Reshaping a minibinder against S-adenosylmethionine decarboxylase

The binder covers a broad face of beta strands and adjoining loops on S-adenosylmethionine decarboxylase from Cyanophyceae. Aromatic and aliphatic side chains share this surface with several histidines, and the binder, 64 residues long, lays three helices across it.

Target sequence: MECDPTRLTSHHFIAVLPVAQSVYQWREADFVNLLRTAVQQAQLTIVGEAAFSFTPTGVSAVALLAESHIALHFWPEHGKVTIDIHICDYSDRNRQKAETLAQQMTEKLSRSPDPNLQQWQQFSTQG

Starting binder: NEERYEKRIKYFIKQAKKAKSKKDRIILLIFAIAHSILLAYLNGDKEAFEKFSKKAMKVKKKVR

Predicted starting complex, target first:
């Protein structure tokens, strides 16, 4: 008989979002600024961030949070950004913050609100 | 497009091995793992998705 009530459950919010026309002009600093602003508005704390540009196209950016991360990958040839919000300590409080973060990312990247997160899929691990 | 993900993953792993600070190494590893998670998601590979999700958790615990 085994019982491990202390095992952590992590949670992902994942989306493939179309981008607004202005995003095609964005560079690494713009994606980092997007992450900083969205994370701050979700009342989360950034521990570190970085972005990289790829040849021939594309940008990836990451923000590390205290127990979580958000990663994005811009595919300009497809007009899309793929996003993974990974919350390592998924609680009611962190759920609300992660939902706010996903809503902010959608609005800023697509300029189209998604208050019910219909463009997002959610997955739990070790759950 | 799978080849592009794999090329980026290899690049970030190689850079993480060269990183001189713990913070830089963690960030570069998370770049590689985040690409791996999204590749697994797009391929519908549940086993790989869970594997890399757990790996991301372990790497992020080292931030402290």
């Amino acid at each position: 008989m085994e019982c491990d009530p202390t095992r952590l459950t992590s949670h992902h919010f994942i989306a493939v979002l179309p981008v607004a026309q202005s995003v095609y002009q964005w560079r690494e600093a713009d994606f980092v600024n997007l992450l900083r602003t969205a994370v701050q508005q979700a009342q989360l704390t950034i521990v570190g961030e970085a972005a990289f540009s790829f040849t021939p196209t594309g940008v990836s950016a990451v923000a590390l949070l205290a127990e979580s991360h958000i990663a994005l990958h811009f595919w300009p040839e497809h007009g899309k950004v793929t996003i993974d919000i990974h919350i390592c300590d998924y609680s009611d409080r962190n759920r609300q913050k992660a939902e706010t973060l996903a809503q902010q990312m959608t609005e800023k990247l697509s300029r189209s609100p998604d208050p019910n997160l219909q463009q997002w899929q959610q997955f739990s691990t070790q759950g | 497009n799978e080849e592009r993900y794999e090329k980026r993953i290899k690049y970030f792993i190689k850079q993480a091995k060269k990183a001189k600070s713990k913070k830089d190494r963690i960030i570069l590893l998370i770049f590689a793992i985040a690409h791996s998670i999204l590749l697994a998601y797009l391929n519908g590979d549940k086993e790989a998705f869970e594997k890399f999700s757990k790996k991301a958790m372990k790497v992020k615990k080292k931030v402290r």

All structures and binding effects here come from computation, and none has been measured. Each design makes its replacements in the template, meaning the best binder so far, and is compared with it.

1. The first design combines I26L and F49H. The binder's Ile26, in helix 2, only grazes target Leu64, while Phe49, in helix 3, rests on target His12, Ile14 and Phe123. With both in place, predicted binding falls, and the starting binder remains the template. Leu26 finds no lasting contact, and His49 keeps only Phe123. A polar ring may suit this partly hydrophobic patch poorly, but either replacement could be responsible.

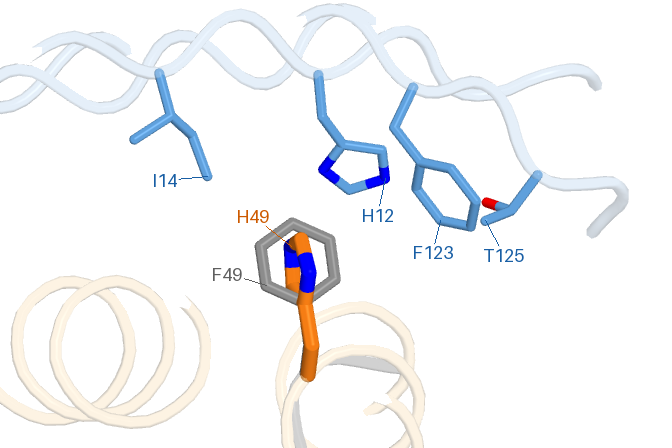
F49H beside target His12, Ile14, Phe123 and Thr125, with the old side chain in gray, the new one in orange and target residues in blue. Dashes in these pictures mark polar contacts in a single prediction; some don't hold up in repeat predictions, and the text doesn't count them.

2. Next come I37V in helix 2 and K54R in helix 3. The binder's Ile37 lies against target His12, and Lys54 brushes target Gln126. The variant is predicted to associate far less readily than the template and is set aside. No reliable bound arrangement emerges, so there are no new contacts to read. Both replacements look conservative, yet valine shortens a packing side chain and arginine enlarges a charged one, and their effects cannot be separated.

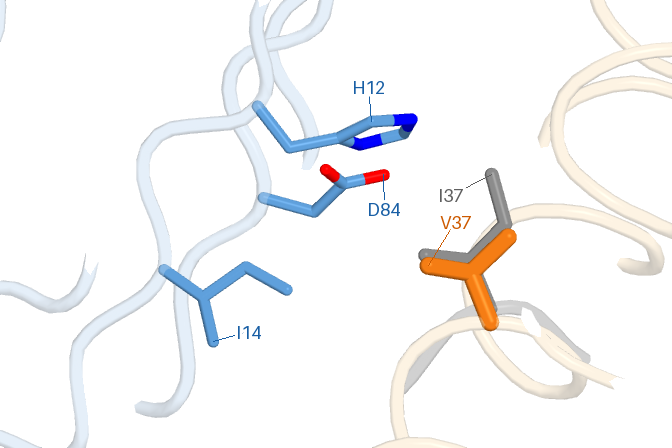
I37V near target His12, Ile14 and Asp84.

3. I27S changes a helix 2 residue of the binder that leans on target Leu64. Against the template, the computed outcome is much worse, and the replacement is dropped. The model again cannot place the binder with confidence. Serine is small, polar and a modest helix former, so it may leave Leu64 uncovered or unsettle the helix itself.

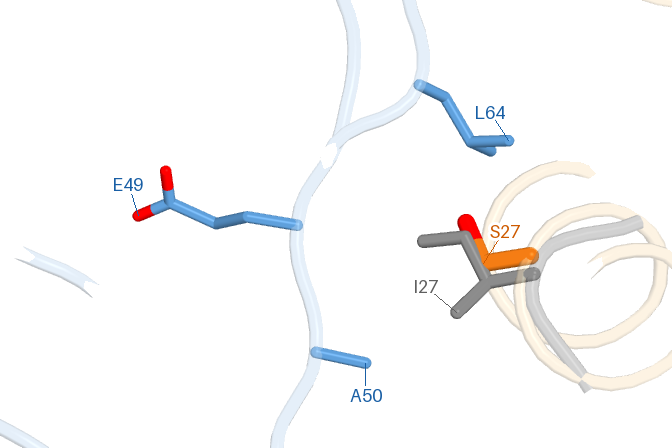
I27S near target Glu49, Ala50 and Leu64.

4. F49L returns to the binder ring that covers target His12, Ile14 and Phe123. Predicted affinity stays about the same, so the template stands. Leu49 touches only Phe123, and the binder's Lys60 and Lys61 now meet target Glu67. Leucine gives up the same contacts that histidine did, which suggests that the decline in design 1 owes more to polarity, or to I26L, than to those contacts.

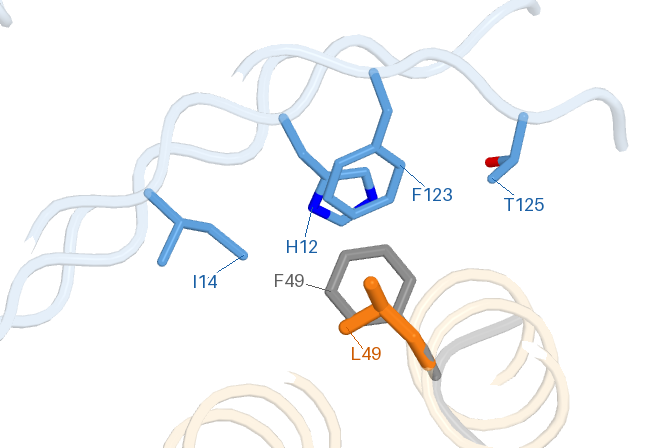
F49L beside target His12, Ile14, Phe123 and Thr125.

5. A34R alters the middle of helix 2, where the binder's alanine lightly touches target His69, Ala71 and His73. With A34R in place, modelled binding falls steeply, and alanine is kept. No dependable complex is found. The helix probably runs too close to the strands here to admit a long, charged side chain. A residue with little contact does not necessarily have room to grow.

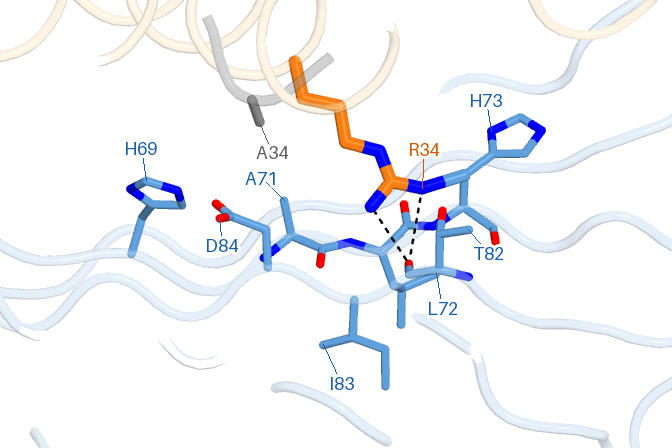
A34R among target His69, Ala71, His73, Thr82 and Asp84.

6. R8Y and Y11F both lie in helix 1. The binder's Arg8 packs against target Phe54 and Trp75, while Tyr11 just reaches target Phe52. This variant is predicted to associate far more readily and becomes the template. Tyr8 holds both of arginine's partners and adds His73, and Phe11 settles against Phe52 and Phe54. Binder His35 and Leu38 lose their contacts with His73. Trading a charge for a ring and removing a hydroxyl plausibly suit this aromatic patch, though the credit belongs to the pair.

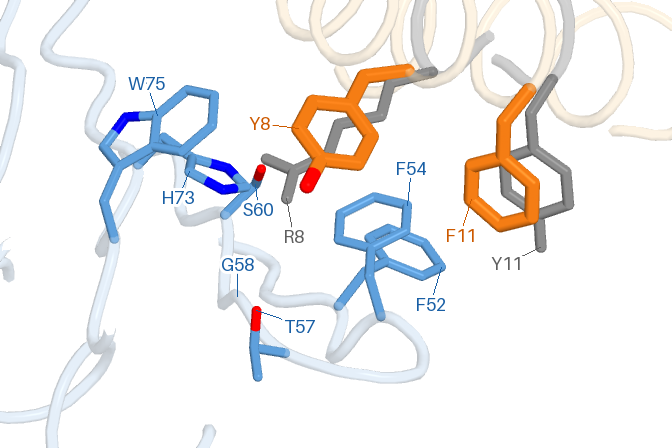
R8Y and Y11F facing target Phe52, Phe54, His73 and Trp75.

7. Y5L and V63A act at opposite ends of the binder. Tyr5, in helix 1, lies on target Trp75, and Val63, in the tail, lies on target Leu64. The computed comparison with the template comes out much worse, and neither is retained. Leu5 still meets Trp75, but Ala63 scarcely reaches Leu64, and binder Ile27 loses that partner too. Thinner packing at either end could be the cause, and a new salt bridge from binder Arg64 to target Glu67 does not make up for it.

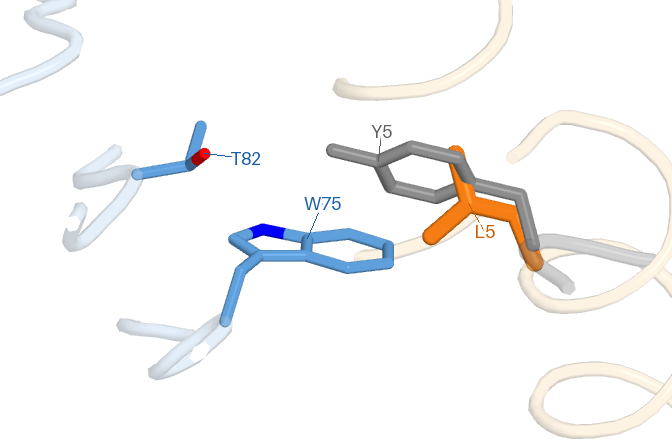
Y5L beside target Trp75 and Thr82.

8. Y41I and F49W change neighbors on helices 2 and 3. The binder's Tyr41 covers target Ile14, Gln121 and Phe123, and Phe49 covers His12, Ile14 and Phe123. Predicted affinity goes down sharply, leaving the template unchanged. Ile41 touches Ile14 and Thr82, while Trp49 keeps phenylalanine's partners. Farther away, binder Arg4 and Tyr8 leave target Trp75, and Phe11 leaves Phe54. Redistributing bulk at one end may shift the whole binder, although neither replacement can be singled out.

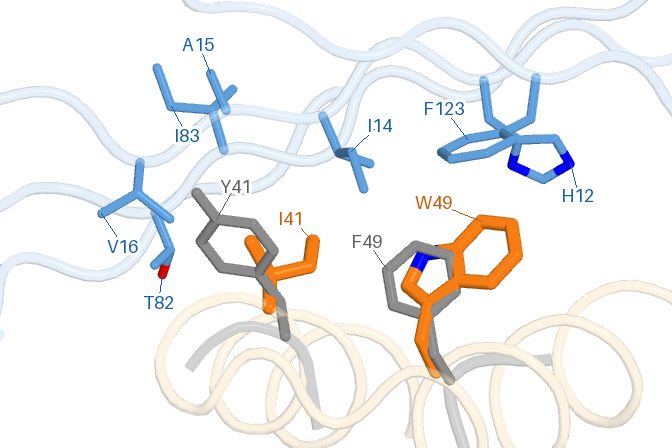
Y41I and F49W near target His12, Ile14, Thr82 and Phe123, with the old binder laid onto the new pose.

9. Y41L alone replaces the binder tyrosine that spans target Ile14, Gln121 and Phe123. With Y41L in place, predicted binding falls, so tyrosine stays. Leu41 keeps Ile14 and Phe123 but misses Gln121, and binder Phe49 slips off Ile14. The position seems to need the reach and flat face of a ring, beyond simply being hydrophobic.

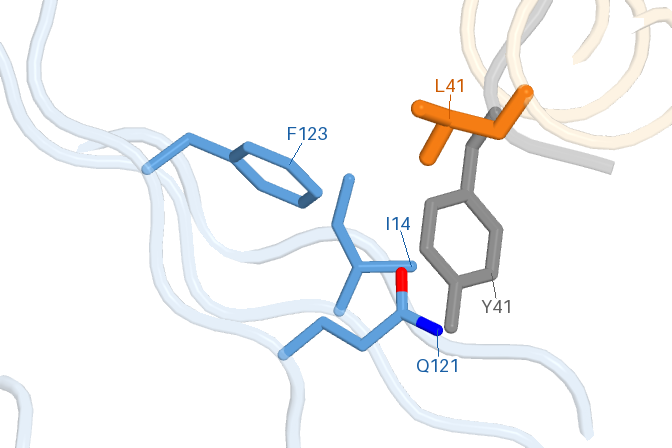
Y41L beside target Ile14, Gln121 and Phe123.

10. F11R changes the binder ring lying against target Phe52 and Phe54. The variant is expected to associate far less readily than the template and is discarded. Arg11 makes no stable contact with the target, and binder Tyr8 loses His73 and Trp75. A charged group is probably a poor partner for the phenylalanines, and helix 1 appears to shift in response. This shows that position 11 matters, without revealing how much Y11F contributed to design 6.

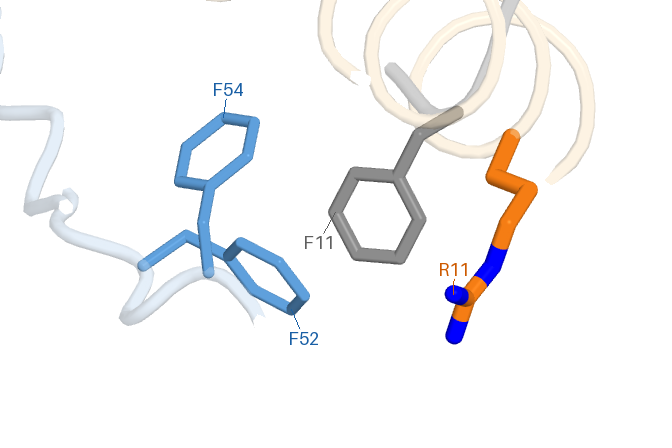
F11R facing target Phe52 and Phe54.

11. F31L lies in helix 2, where the binder's phenylalanine contacts target Ala50, Phe52, Ser60, Ala61 and Val62. Relative to the template, the prediction is better, and this design takes its place. Leu31 touches just Phe52 and Val62, while binder Lys23 gains packing on target Val47 and Leu38 on target Ile83. The smaller side chain may let the helix seat more comfortably on the strands. A longer list of contacts does not by itself mean a better fit.

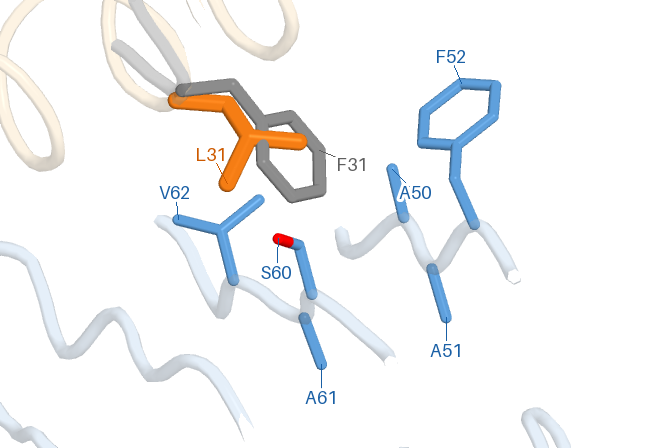
F31L over target Ala50, Phe52, Ser60, Ala61 and Val62.

12. F49M puts a flexible side chain where the binder's ring meets target His12, Ile14 and Phe123. Predicted affinity stays roughly the same, and the template keeps phenylalanine. Met49 retains only Phe123, and binder Glu50 picks up target Thr125. Together with the leucine result, this suggests that a medium-sized hydrophobic residue is enough here.

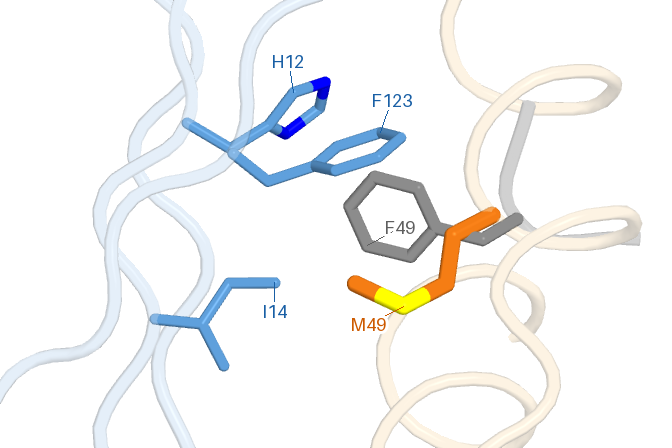
F49M beside target His12, Ile14 and Phe123.

13. N1M changes the binder's first residue, an asparagine resting on target Trp75. With N1M in place, modelled binding stays about level, and the template is unchanged. Met1 rests on the same tryptophan. A chain end is often mobile and exposed, which may be why a more hydrophobic side chain brings no clear benefit.

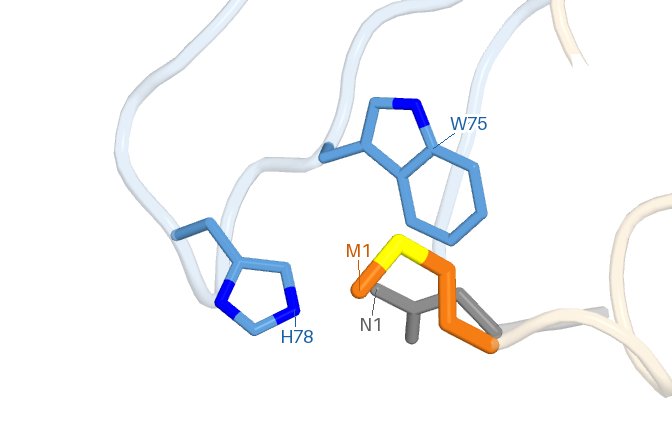
N1M near target Trp75 and His78.

14. N1M and F49M now appear together, replacing the binder's Asn1 on target Trp75 and its Phe49 on target His12, Ile14 and Phe123. The variant is predicted to associate about as readily as the template and is not carried forward. Met1 reaches His78 as well as Trp75, and Met49 again keeps only Phe123. These distant replacements, each neutral alone, show no sign of reinforcing one another.

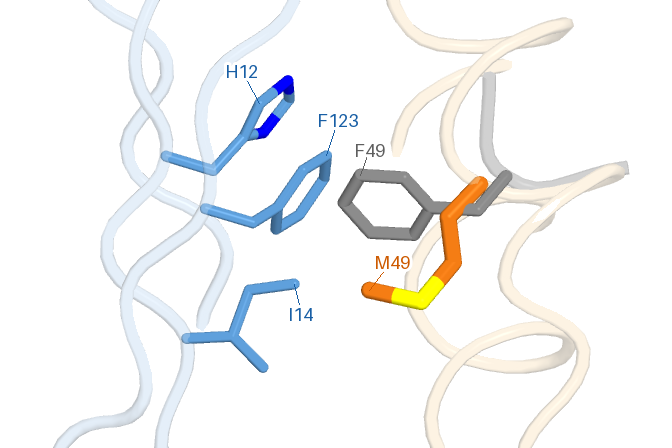
F49M, from the paired design, beside target His12, Ile14 and Phe123.

15. Y5V replaces the binder tyrosine that, in the present template, lies on target Trp75 and hydrogen-bonds to target Thr82. The computed outcome is much worse than the template's, so Tyr5 remains. Val5 still touches Trp75 but cannot make the hydrogen bond, and binder Leu38 loses target Ile83 and Asp84. Tyrosine's ring and hydroxyl probably help hold this end in position. Design 7 fits that reading, although it also carries V63A.

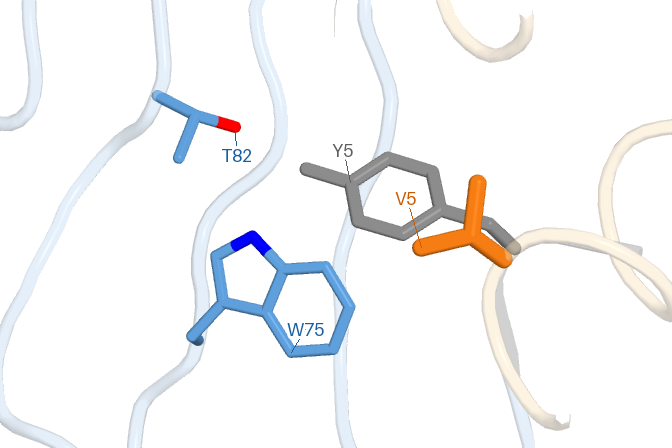
Y5V beside target Trp75 and Thr82.

16. K61R changes a helix 3 lysine of the binder that has no persistent partner on the target. Predicted affinity is about the same, and the template stands. Arg61 merely skims target Leu8. Keeping the charge at a peripheral position probably leaves the interface much as it was.

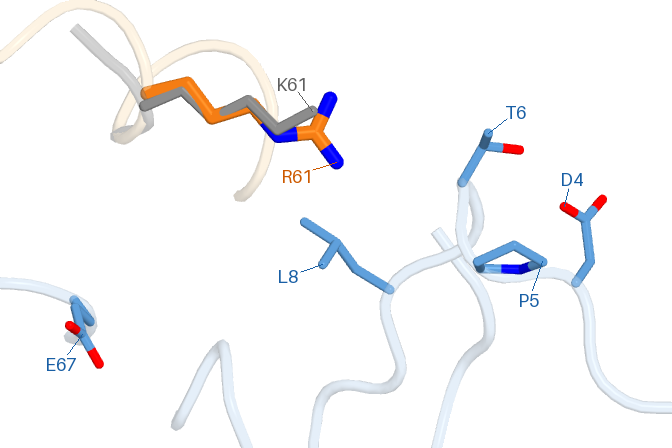
K61R near target Asp4, Pro5, Thr6, Leu8 and Glu67.

17. N1S shortens the binder's terminal asparagine, which lies against target Trp75. With N1S in place, predicted binding holds roughly level, and asparagine is retained. Ser1 only brushes the tryptophan. Since asparagine, methionine and serine fare alike, this contact seems to contribute little.

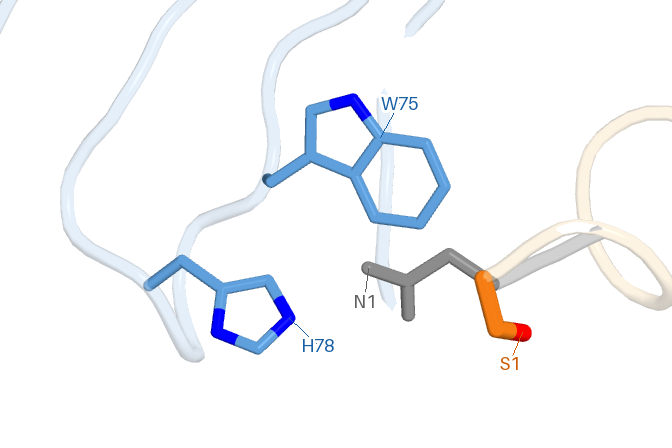
N1S near target Trp75 and His78.

18. Y41F and K60H sit in helices 2 and 3. The binder's Tyr41 covers target Ile14, Gln121 and Phe123. Its Lys60 packs against target Leu64, Ser68, His69 and Cys88 and hydrogen-bonds to His69 and His86. The variant is expected to associate about as readily as the template, which stays. Phe41 preserves all of tyrosine's partners, consistent with the ring mattering more than the hydroxyl. His60 keeps Ser68, Cys88 and the bond to His69, gains Glu67, and loses Leu64 and His86. Both seem tolerated, though opposing effects could cancel.

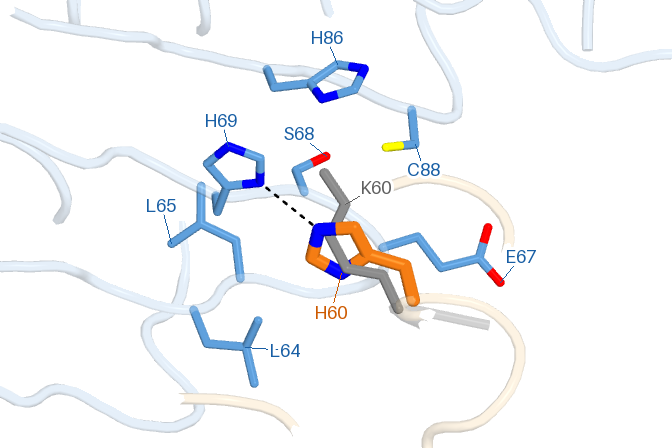
K60H among target Leu64, Glu67, Ser68, His69, His86 and Cys88.

The best binder overall is design 11, which carries R8Y, Y11F and F31L. It is predicted to bind far better than the starting binder, and its interface is modelled with confidence.

Final binder: NEERYEKYIKFFIKQAKKAKSKKDRIILLILAIAHSILLAYLNGDKEAFEKFSKKAMKVKKKVR

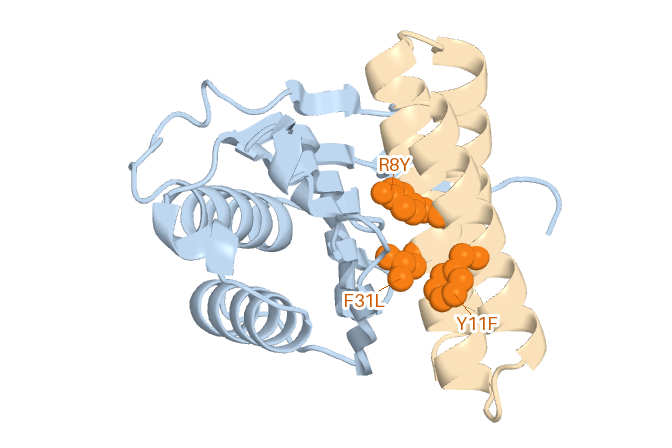
The final complex, with the target in pale blue, the binder in pale orange and the side chains changed by R8Y, Y11F and F31L as orange spheres.

For this target, the predictions favor an aromatic face on helix 1. Binder Tyr8, Phe11 and Phe12 cover the patch around target Phe52 and Phe54, while Tyr5 lies on Trp75 and bonds to Thr82. Along helix 2, they favor hydrophobic side chains of the right size: isoleucine at 27 against target Leu64, leucine over phenylalanine at 31 against Phe52 and Val62, and a small residue at 34 beside His69. Position 41 does best with an aromatic ring over target Ile14, Gln121 and Phe123, whereas 49 accepts phenylalanine, leucine or methionine.

The final model also has hydrogen bonds from binder His35 to target Ser60, Ser53 to His12 and His86, and Lys60 to His69 and His86, plus a salt bridge from Arg4 to Glu77, though none is tested alone. Binder positions 1 and 61 appear forgiving. The predictions argue against arginine at 11 or 34, serine at 27, and aliphatic side chains in place of the rings at 5 and 41.